Mutational analysis of an antibody Fv designed against an Enterococcus PTS sugar transporter

The target was a PTS sugar transporter from Enterococcus, possibly a single domain of it: MCSILLVCAGGFSTSMLLQKMQKAADEQGVRVQIEACGTGDVSYFKHYNILLLAPQTAHLEEALKEQYHMPILLIDGLDYGSLAGAAVLKKALEKYSE

The starting Fv, numbered sequentially along its heavy (VH) and light (VL) chains, was: VH: EVQLVESGGGLIQPGGSLRLSCAASGLTLSNYLMSWVRQAPGKGLEWVSVILLSGRTIYADSVKGRFTISRDNSKNTLYLQMNSLRAEDTAVYYCARLDEPFDSWGQGTLVTVSS VL: DIQMTQSPSSLSASVGDRVTITCQASQDIEIDLNWYQQKPGKAPKLLIYDASSLQTGVPSRFSGSGSGTDFTFTISSLQPEDIATYYCQQGYTFPTTFGQGTRLEIK

Backbone model:
Amino acid sequence: MCSILLVCAGGFSTSMLLQKMQKAADEQGVRVQIEACGTGDVSYFKHYNILLLAPQTAHLEEALKEQYHMPILLIDGLDYGSLAGAAVLKKALEKYSE
Amino acid sequence: EVQLVESGGGLIQPGGSLRLSCAASGLTLSNYLMSWVRQAPGKGLEWVSVILLSGRTIYADSVKGRFTISRDNSKNTLYLQMNSLRAEDTAVYYCARLDEPFDSWGQGTLVTVSS
Amino acid sequence: DIQMTQSPSSLSASVGDRVTITCQASQDIEIDLNWYQQKPGKAPKLLIYDASSLQTGVPSRFSGSGSGTDFTFTISSLQPEDIATYYCQQGYTFPTTFGQGTRLEIK
Repeated sequence: MCSILLVCAGGFSTSMLLQKMQKAADEQGVRVQIEACGTGDVSYFKHYNILLLAPQTAHLEEALKEQYHMPILLIDGLDYGSLAGAAVLKKALEKYSE
Repeated sequence: EVQLVESGGGLIQPGGSLRLSCAASGLTLSNYLMSWVRQAPGKGLEWVSVILLSGRTIYADSVKGRFTISRDNSKNTLYLQMNSLRAEDTAVYYCARLDEPFDSWGQGTLVTVSS
Repeated sequence: DIQMTQSPSSLSASVGDRVTITCQASQDIEIDLNWYQQKPGKAPKLLIYDASSLQTGVPSRFSGSGSGTDFTFTISSLQPEDIATYYCQQGYTFPTTFGQGTRLEIK
């Protein structure tokens, strides 16, 4: 089971993106745990397998890599803005399998 | 300016139920991990529950199965439904965002569980 | 669950004294330890996060140090307004937990 953490600056789109990712996982029969948090709460989720950065938090990539040693994927701005849950999930699972 | 205002506390008999509310302004609750933390009179702080951005909930063992945290994003309000109340649940209940640097606490609402 | 143990439980000191409070975690929590001040009748206030980082607006006489299991909170020169109870809290995992508190008084 892959655990996926989305780090974002907040915003209404976060819950919608998580829901669409979970729906895509359910339709594919893939077991995932998907959660989101702000940058101040990442410590509570250190055990997660992969960290996704929203476009608004992309600048934090190197700092978060250094501090937490988690694989990090930057979410494409088009995928984030269109709430492309299936595309984001696919890329996250591909990153996890590397 | 961020304000968190708790309400719904009061005196209740053991076995009773109460629902606490926390109305937020200056902050959108659905953007943050939101917690309830309680403090019995003359005692220390005890974390009670958190609701995550996904809507998933986590509880302290002392309240698991009796308390339910929830939020209504349209009202920007956090709730704590407390069932099967016990004397040891007597405390001031705070709603709080516990992350740094954006620590925010309400002023608390008192729940007294007594016959 | 991670237990947080503070020492001492209470403390009296004079204005101008250096005050030290310790906090021990029951397991390695890296630097994910926070310090709060609570004055009577008020909600807690965050002073120090991630063991040593000073929150905005907090006077520089407050400091924190440590990593792993052993953490220290220091007031370099005690002021009258520092009368409060101080709590450590681990931000490492849920359930997040607080120390039992240290009551600080001026003698």

Binding was never measured, and all structures and outcomes described here are computational predictions.

1. Heavy L33M + light Y92L ranked far worse than the starting design, which remained the reference. Heavy L33 in CDR-H1 had packed against target C37, D41 and F45, and light Y92 in CDR-L3 against target K46. The variant could not be placed reliably on the target, so the loss could not be traced to either mutation.

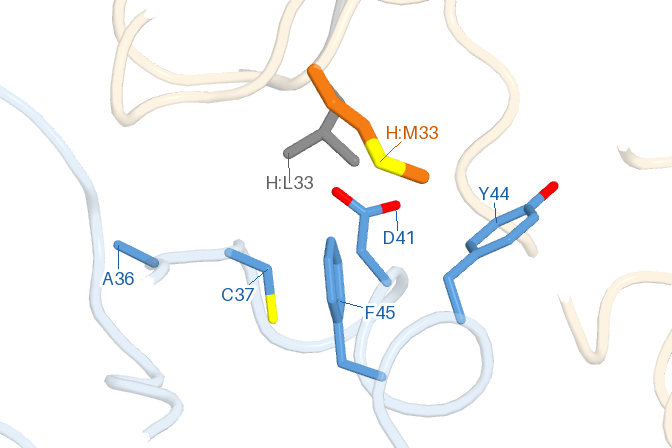
Heavy L33M near target C37, D41 and F45, with the old side chain in gray, the new one in orange and target residues in blue. Dashes in these pictures mark polar contacts in a single prediction; some don't hold up in repeat predictions, and the text doesn't count them.

2. Heavy L29I + heavy L53I was predicted to bind more tightly and became the reference. Position 29 made no lasting target contact with either side chain. In CDR-H2, I53 kept the backbone hydrogen bond to target E35 and the packing against A36, but exchanged C37 for S15. Elsewhere, light Y92 gained a backbone hydrogen bond to target K46, while heavy N31 and light E30 lost contacts. The branched isoleucine may have fitted position 53 better, although these mixed changes did not clearly explain the gain.

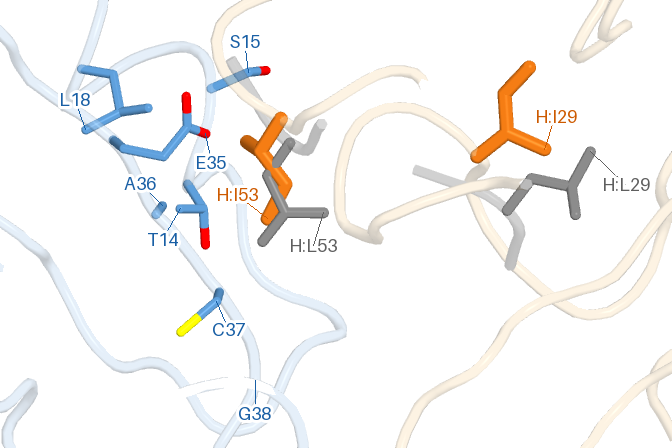
Heavy L29I + heavy L53I, with target S15, E35, A36 and C37.

3. Heavy L33N + heavy S54M + light Q89F ranked far worse. Heavy N33 formed a hydrogen bond to target D41 but gave up the packing against C37 and F45. Heavy M54 lay against target L18 and E35 without the serine's hydrogen bonds to E35, and heavy I53 also lost its backbone bond there. Light position 89 only grazed target Y44 in either form. A nonpolar patch and a polar anchor were thus disturbed together, and either could have been costly.

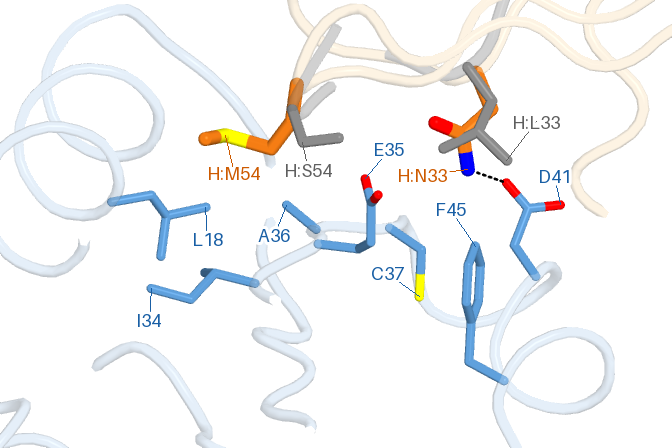
Heavy L33N + heavy S54M, with target L18, E35, C37, D41 and F45.

4. Weaker binding was predicted for heavy S54G + light D32T. Glycine kept the backbone hydrogen bond to target E35 but lacked the hydroxyl that had also bonded to it. Light position 32, in CDR-L1, was only marginally in contact before and after. The missing hydroxyl was the more visible loss, though it was not tested alone.

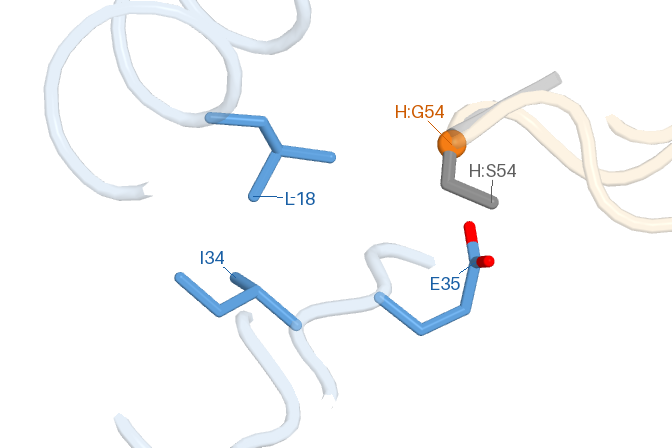
Heavy S54G beside target L18, I34 and E35.

5. Heavy I53Y + heavy R56Q ranked far worse and yielded no dependable complex. Heavy R56 had formed a salt bridge with target E35, bonded to the backbone of I34 and packed against Q33. Glutamine could not supply that charge, and tyrosine may have been too bulky for the space I53 occupied beside target S15 and A36.

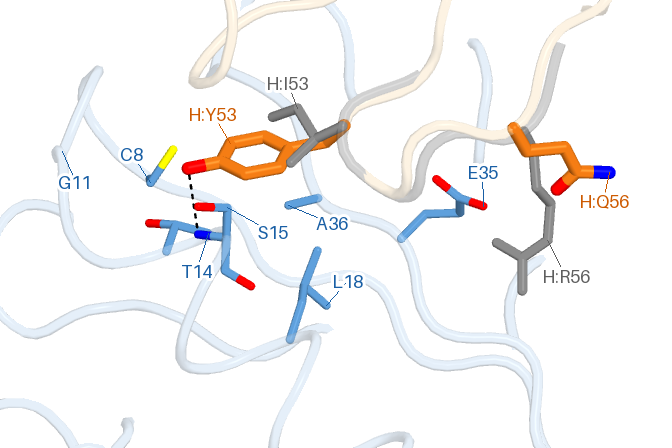
Heavy I53Y + heavy R56Q, with target S15, L18, E35 and A36.

6. Light T96S left the ranking essentially unchanged and was not retained. Threonine in CDR-L3 had packed against target Y44, which serine scarcely reached. Light F94 gained contact with target F45, perhaps offsetting the loss of the methyl group.

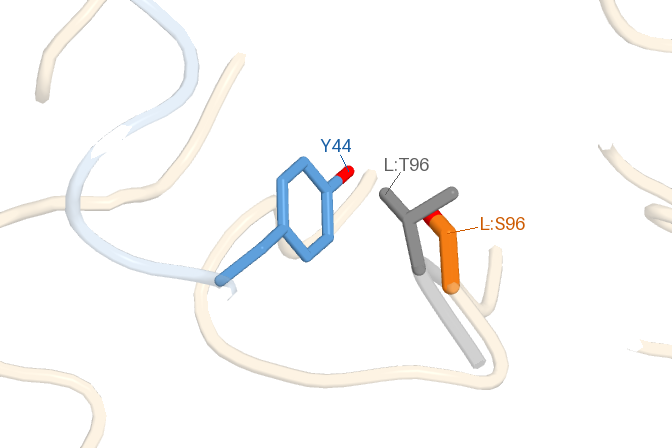
Light T96S next to target Y44.

7. Light T96G was predicted to bind more weakly. Like serine, glycine hardly met target Y44, and light F94 again reached F45. Light E30 and D32 gained salt bridges to target K46, while light Y92 lost its backbone bond to it. These contacts did not explain why glycine fared worse than serine; a more flexible loop was one possibility.

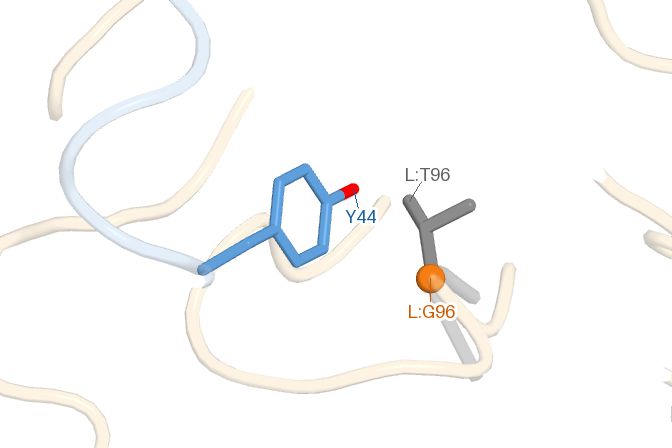
Light T96G next to target Y44.

8. For heavy L52D + light G91K + light F94L, the ranking was far worse, and the binding mode was uncertain. Heavy L52 had packed against target E35 and F45, light G91 had bonded to S43 through its backbone, and light F94 had rested on Y44. An aspartate near E35 could have been repelled, and leucine offered Y44 no aromatic partner, but the effects were not separable.

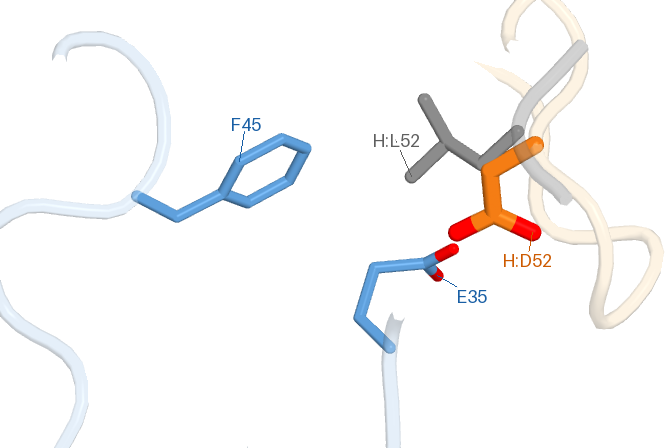
Heavy L52D laid onto the earlier design's pose, with target E35 and F45.

9. Heavy S30G ranked about the same, and the reference was kept. Both residues only brushed target S15, although neighbouring heavy N31 recovered its hydrogen bond to the backbone of target G11. The serine side chain appeared to contribute little at this edge of the interface.

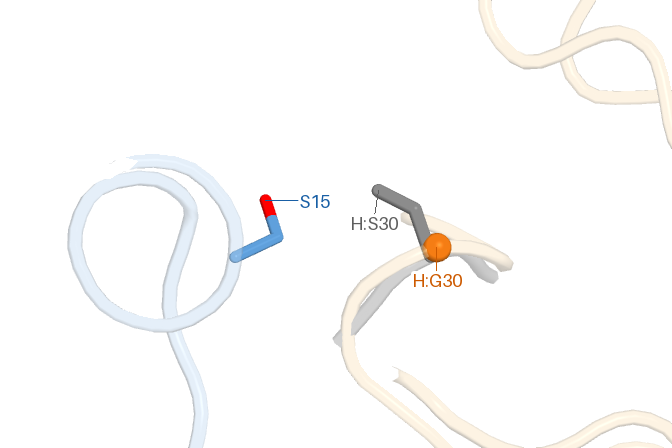
Heavy S30G near target S15.

10. Heavy E100K + light G91F + light Y92E was predicted to bind more tightly and replaced the reference. In CDR-H3, E100 had placed a negative charge near target D41; lysine removed that conflict and packed against G40. Light F91 preserved the backbone hydrogen bond to target S43 and added packing against S43 and Y44. Light E92 traded tyrosine's packing and backbone bond for a salt bridge with target K46, which light E30 and D32 now also engaged. Better charge matching and fuller cover of Y44 were both plausible causes, but no mutation could be credited individually.

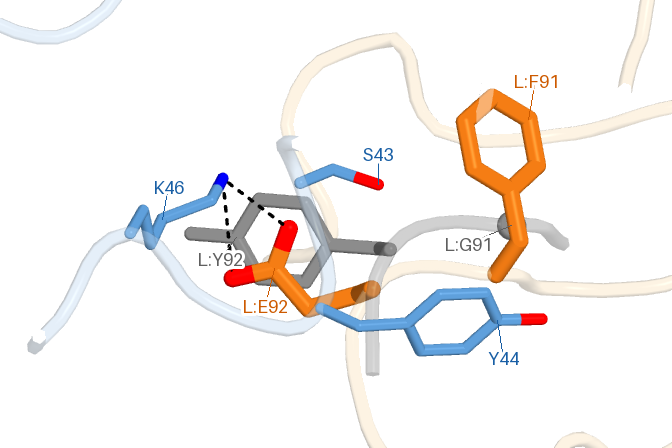
Light G91F + light Y92E, with target S43, Y44 and K46.

11. Heavy I53V + light D32Y + light F94V ranked worse than this new reference. Both valines kept the partners of the residues they replaced, though with less surface to offer. Light Y32 packed against target S43, K46 and Y68 at the expense of the salt bridge to K46, and heavy K100 gained a hydrogen bond to the target G40 backbone. The new contacts apparently did not make up for the lost charge, the smaller side chains, or both.

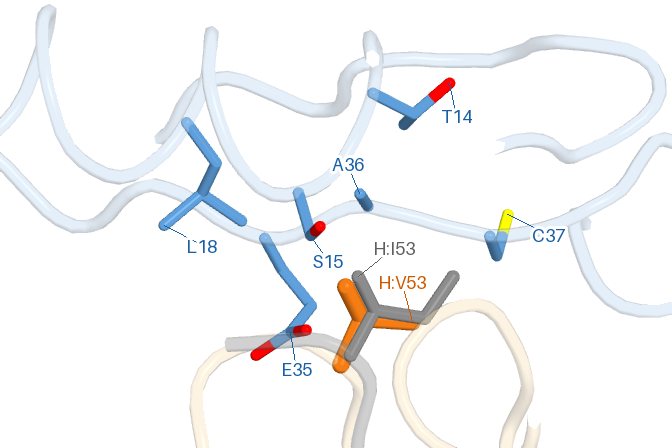
Heavy I53V, with target S15, E35, A36 and C37.

12. Heavy L33R + light D32V ranked far worse, with no credible docking arrangement. The pair put a long, charged side chain where leucine had packed against target C37, D41 and F45, and removed a carboxylate that had paired with target K46. Either change might have been responsible.

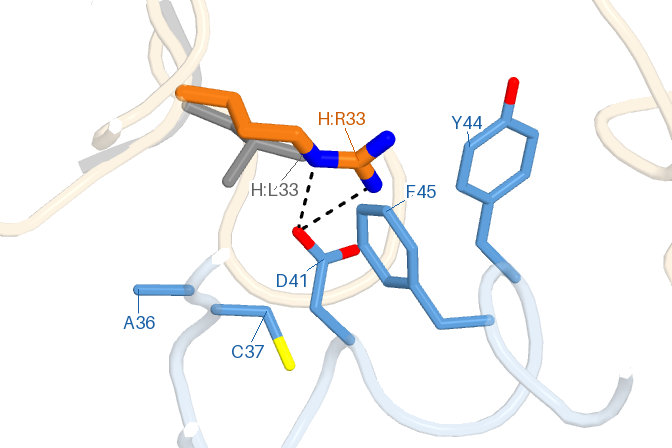
Heavy L33R, with target C37, D41, Y44 and F45.

13. Light F94K alone was predicted to bind far more weakly, and its position on the target was unresolved. Phenylalanine had packed against target Y44. A flexible, charged lysine was presumably a poor substitute for that flat, nonpolar surface, and this step showed position 94 to be sensitive in its own right.

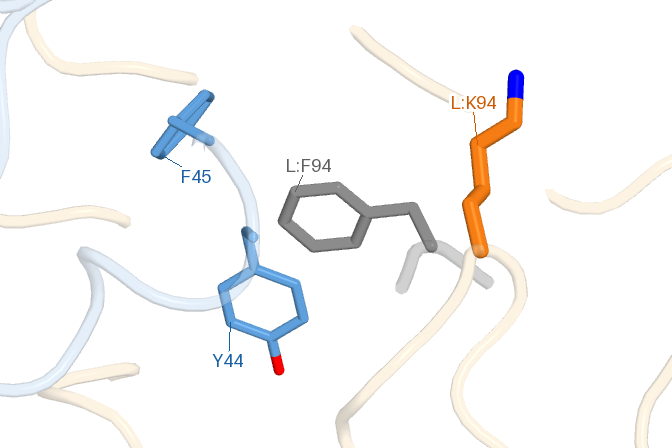
Light F94K laid onto the earlier design's pose, with target Y44 and F45.

14. Heavy L98F also ranked far worse. This CDR-H3 position made only glancing contact with target D41 as either residue. Heavy K100 gained a bond to the target G40 backbone, but heavy D99 lost its packing against D41 and light T96 its packing against Y44. The damage therefore seemed indirect, with the larger ring perhaps displacing neighbouring loops.

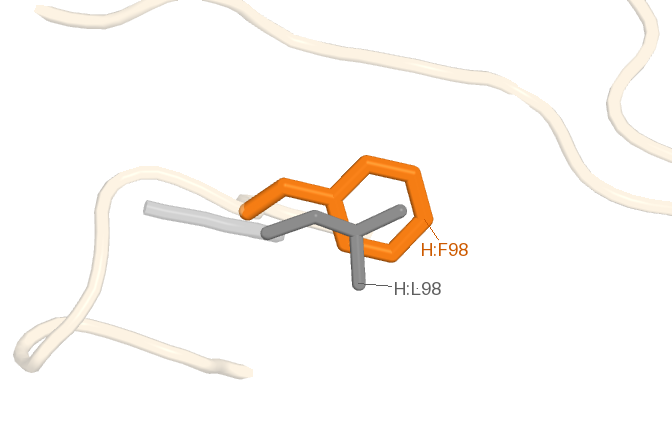
Heavy L98F, with no target residue close enough to be drawn.

15. Tighter binding was predicted for heavy D99S, which became the reference. The aspartate had bonded to the backbone of target G40 but had also pressed against the like-charged D41. Serine gave up the G40 bond and formed a hydrogen bond to D41 instead. Because the mutation was made alone, the gain was its own, and it probably came from replacing repulsion with a small, neutral donor.

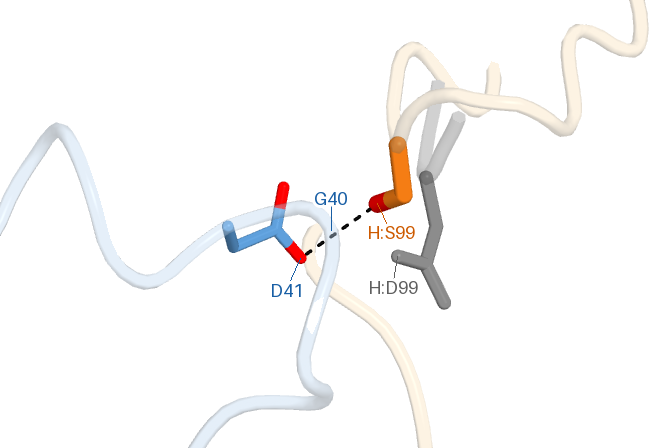
Heavy D99S beside target G40 and D41.

16. Heavy S99K + light F94S ranked far worse and gave no trustworthy pose. Lysine was complementary in charge to target D41 but much longer than the serine that had bonded to it. Light S94 lacked the ring that had packed against target Y44. Given step 13, that loss might have sufficed, so lysine at heavy position 99 could not be judged.

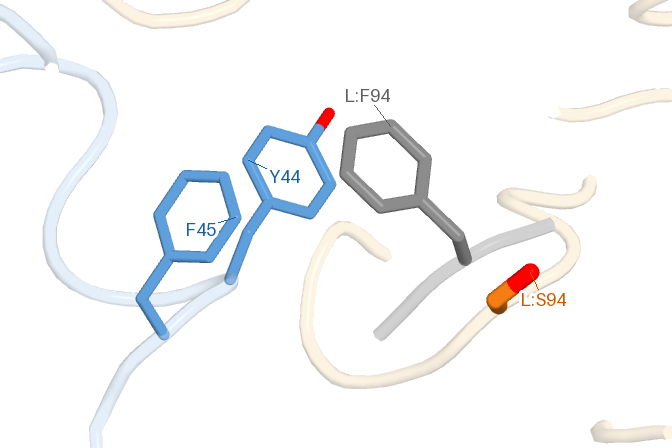
Light F94S laid onto the earlier design's pose, with target Y44 and F45.

17. Heavy L33R by itself was predicted to bind far more weakly, again without a well-defined complex. Although target D41 offered a possible charge partner, the site that leucine shared with C37 and F45 seemed to need a compact, nonpolar residue. The arginine alone could thus have accounted for the result of step 12.

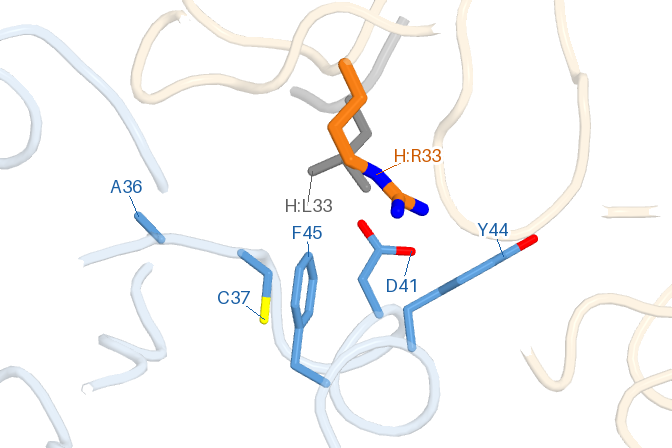
Heavy L33R, with target A36, C37, D41 and F45.

18. Light D32T + light F94G ranked far worse. Light T32 lost the salt bridge to target K46 and only skimmed S43, while light G94 replaced packing against Y44 with a backbone hydrogen bond. The Fv shifted on the target, and heavy L33, S54 and R56 lost contacts with target D41, L18 and Y48, respectively. This suggested that the light chain contacts also helped to hold the heavy chain in place.

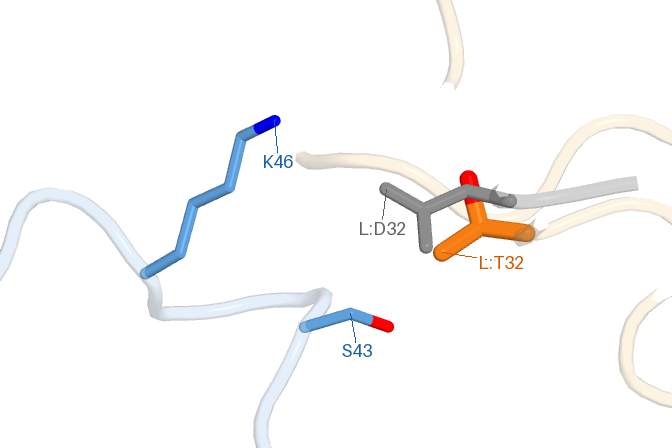
Light D32T, with target S43 and K46.

The best design was the reference established in step 15, carrying heavy L29I + L53I + D99S + E100K and light G91F + Y92E. It ranked far better than the starting Fv, and its interface was predicted with confidence.

Its sequence was: VH: EVQLVESGGGLIQPGGSLRLSCAASGLTISNYLMSWVRQAPGKGLEWVSVILISGRTIYADSVKGRFTISRDNSKNTLYLQMNSLRAEDTAVYYCARLSKPFDSWGQGTLVTVSS VL: DIQMTQSPSSLSASVGDRVTITCQASQDIEIDLNWYQQKPGKAPKLLIYDASSLQTGVPSRFSGSGSGTDFTFTISSLQPEDIATYYCQQFETFPTTFGQGTRLEIK

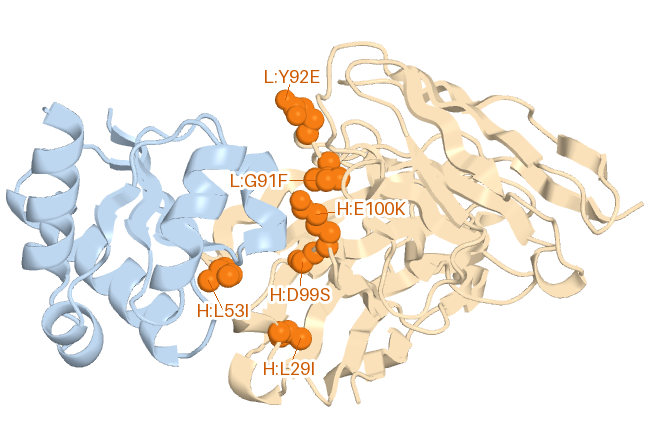
The whole final complex, with the target in pale blue, the binder in pale orange and side chains that differ from the start as orange spheres.

Overall, the predictions favored nonpolar packing on target Y44 and F45, surrounded by matched polar groups. Target Y44 was best served by phenylalanines at light 91 and 94, with threonine or serine at light 96. Target F45 was covered by heavy L33 and L52. On the target strand, E35 paired with the hydroxyl of heavy S54 and the charge of heavy R56, while heavy I53 rested against A36 and heavy N31 met the G10 and G11 loop. Near target G40 and D41, the preferred CDR-H3 carried a small donor at position 99 and lysine at 100, whereas target K46 drew acidic partners at light 30, 32 and 92. Several of these preferences rested on combined mutations and were correspondingly less certain.

The predictions disfavored negative charge beside target D41, arginine at heavy 33, lysine at light 94, glycine at light 96 and an aromatic ring at heavy 98. Every variant that replaced heavy L33 or light F94 ranked worse, making these the side chains most worth preserving.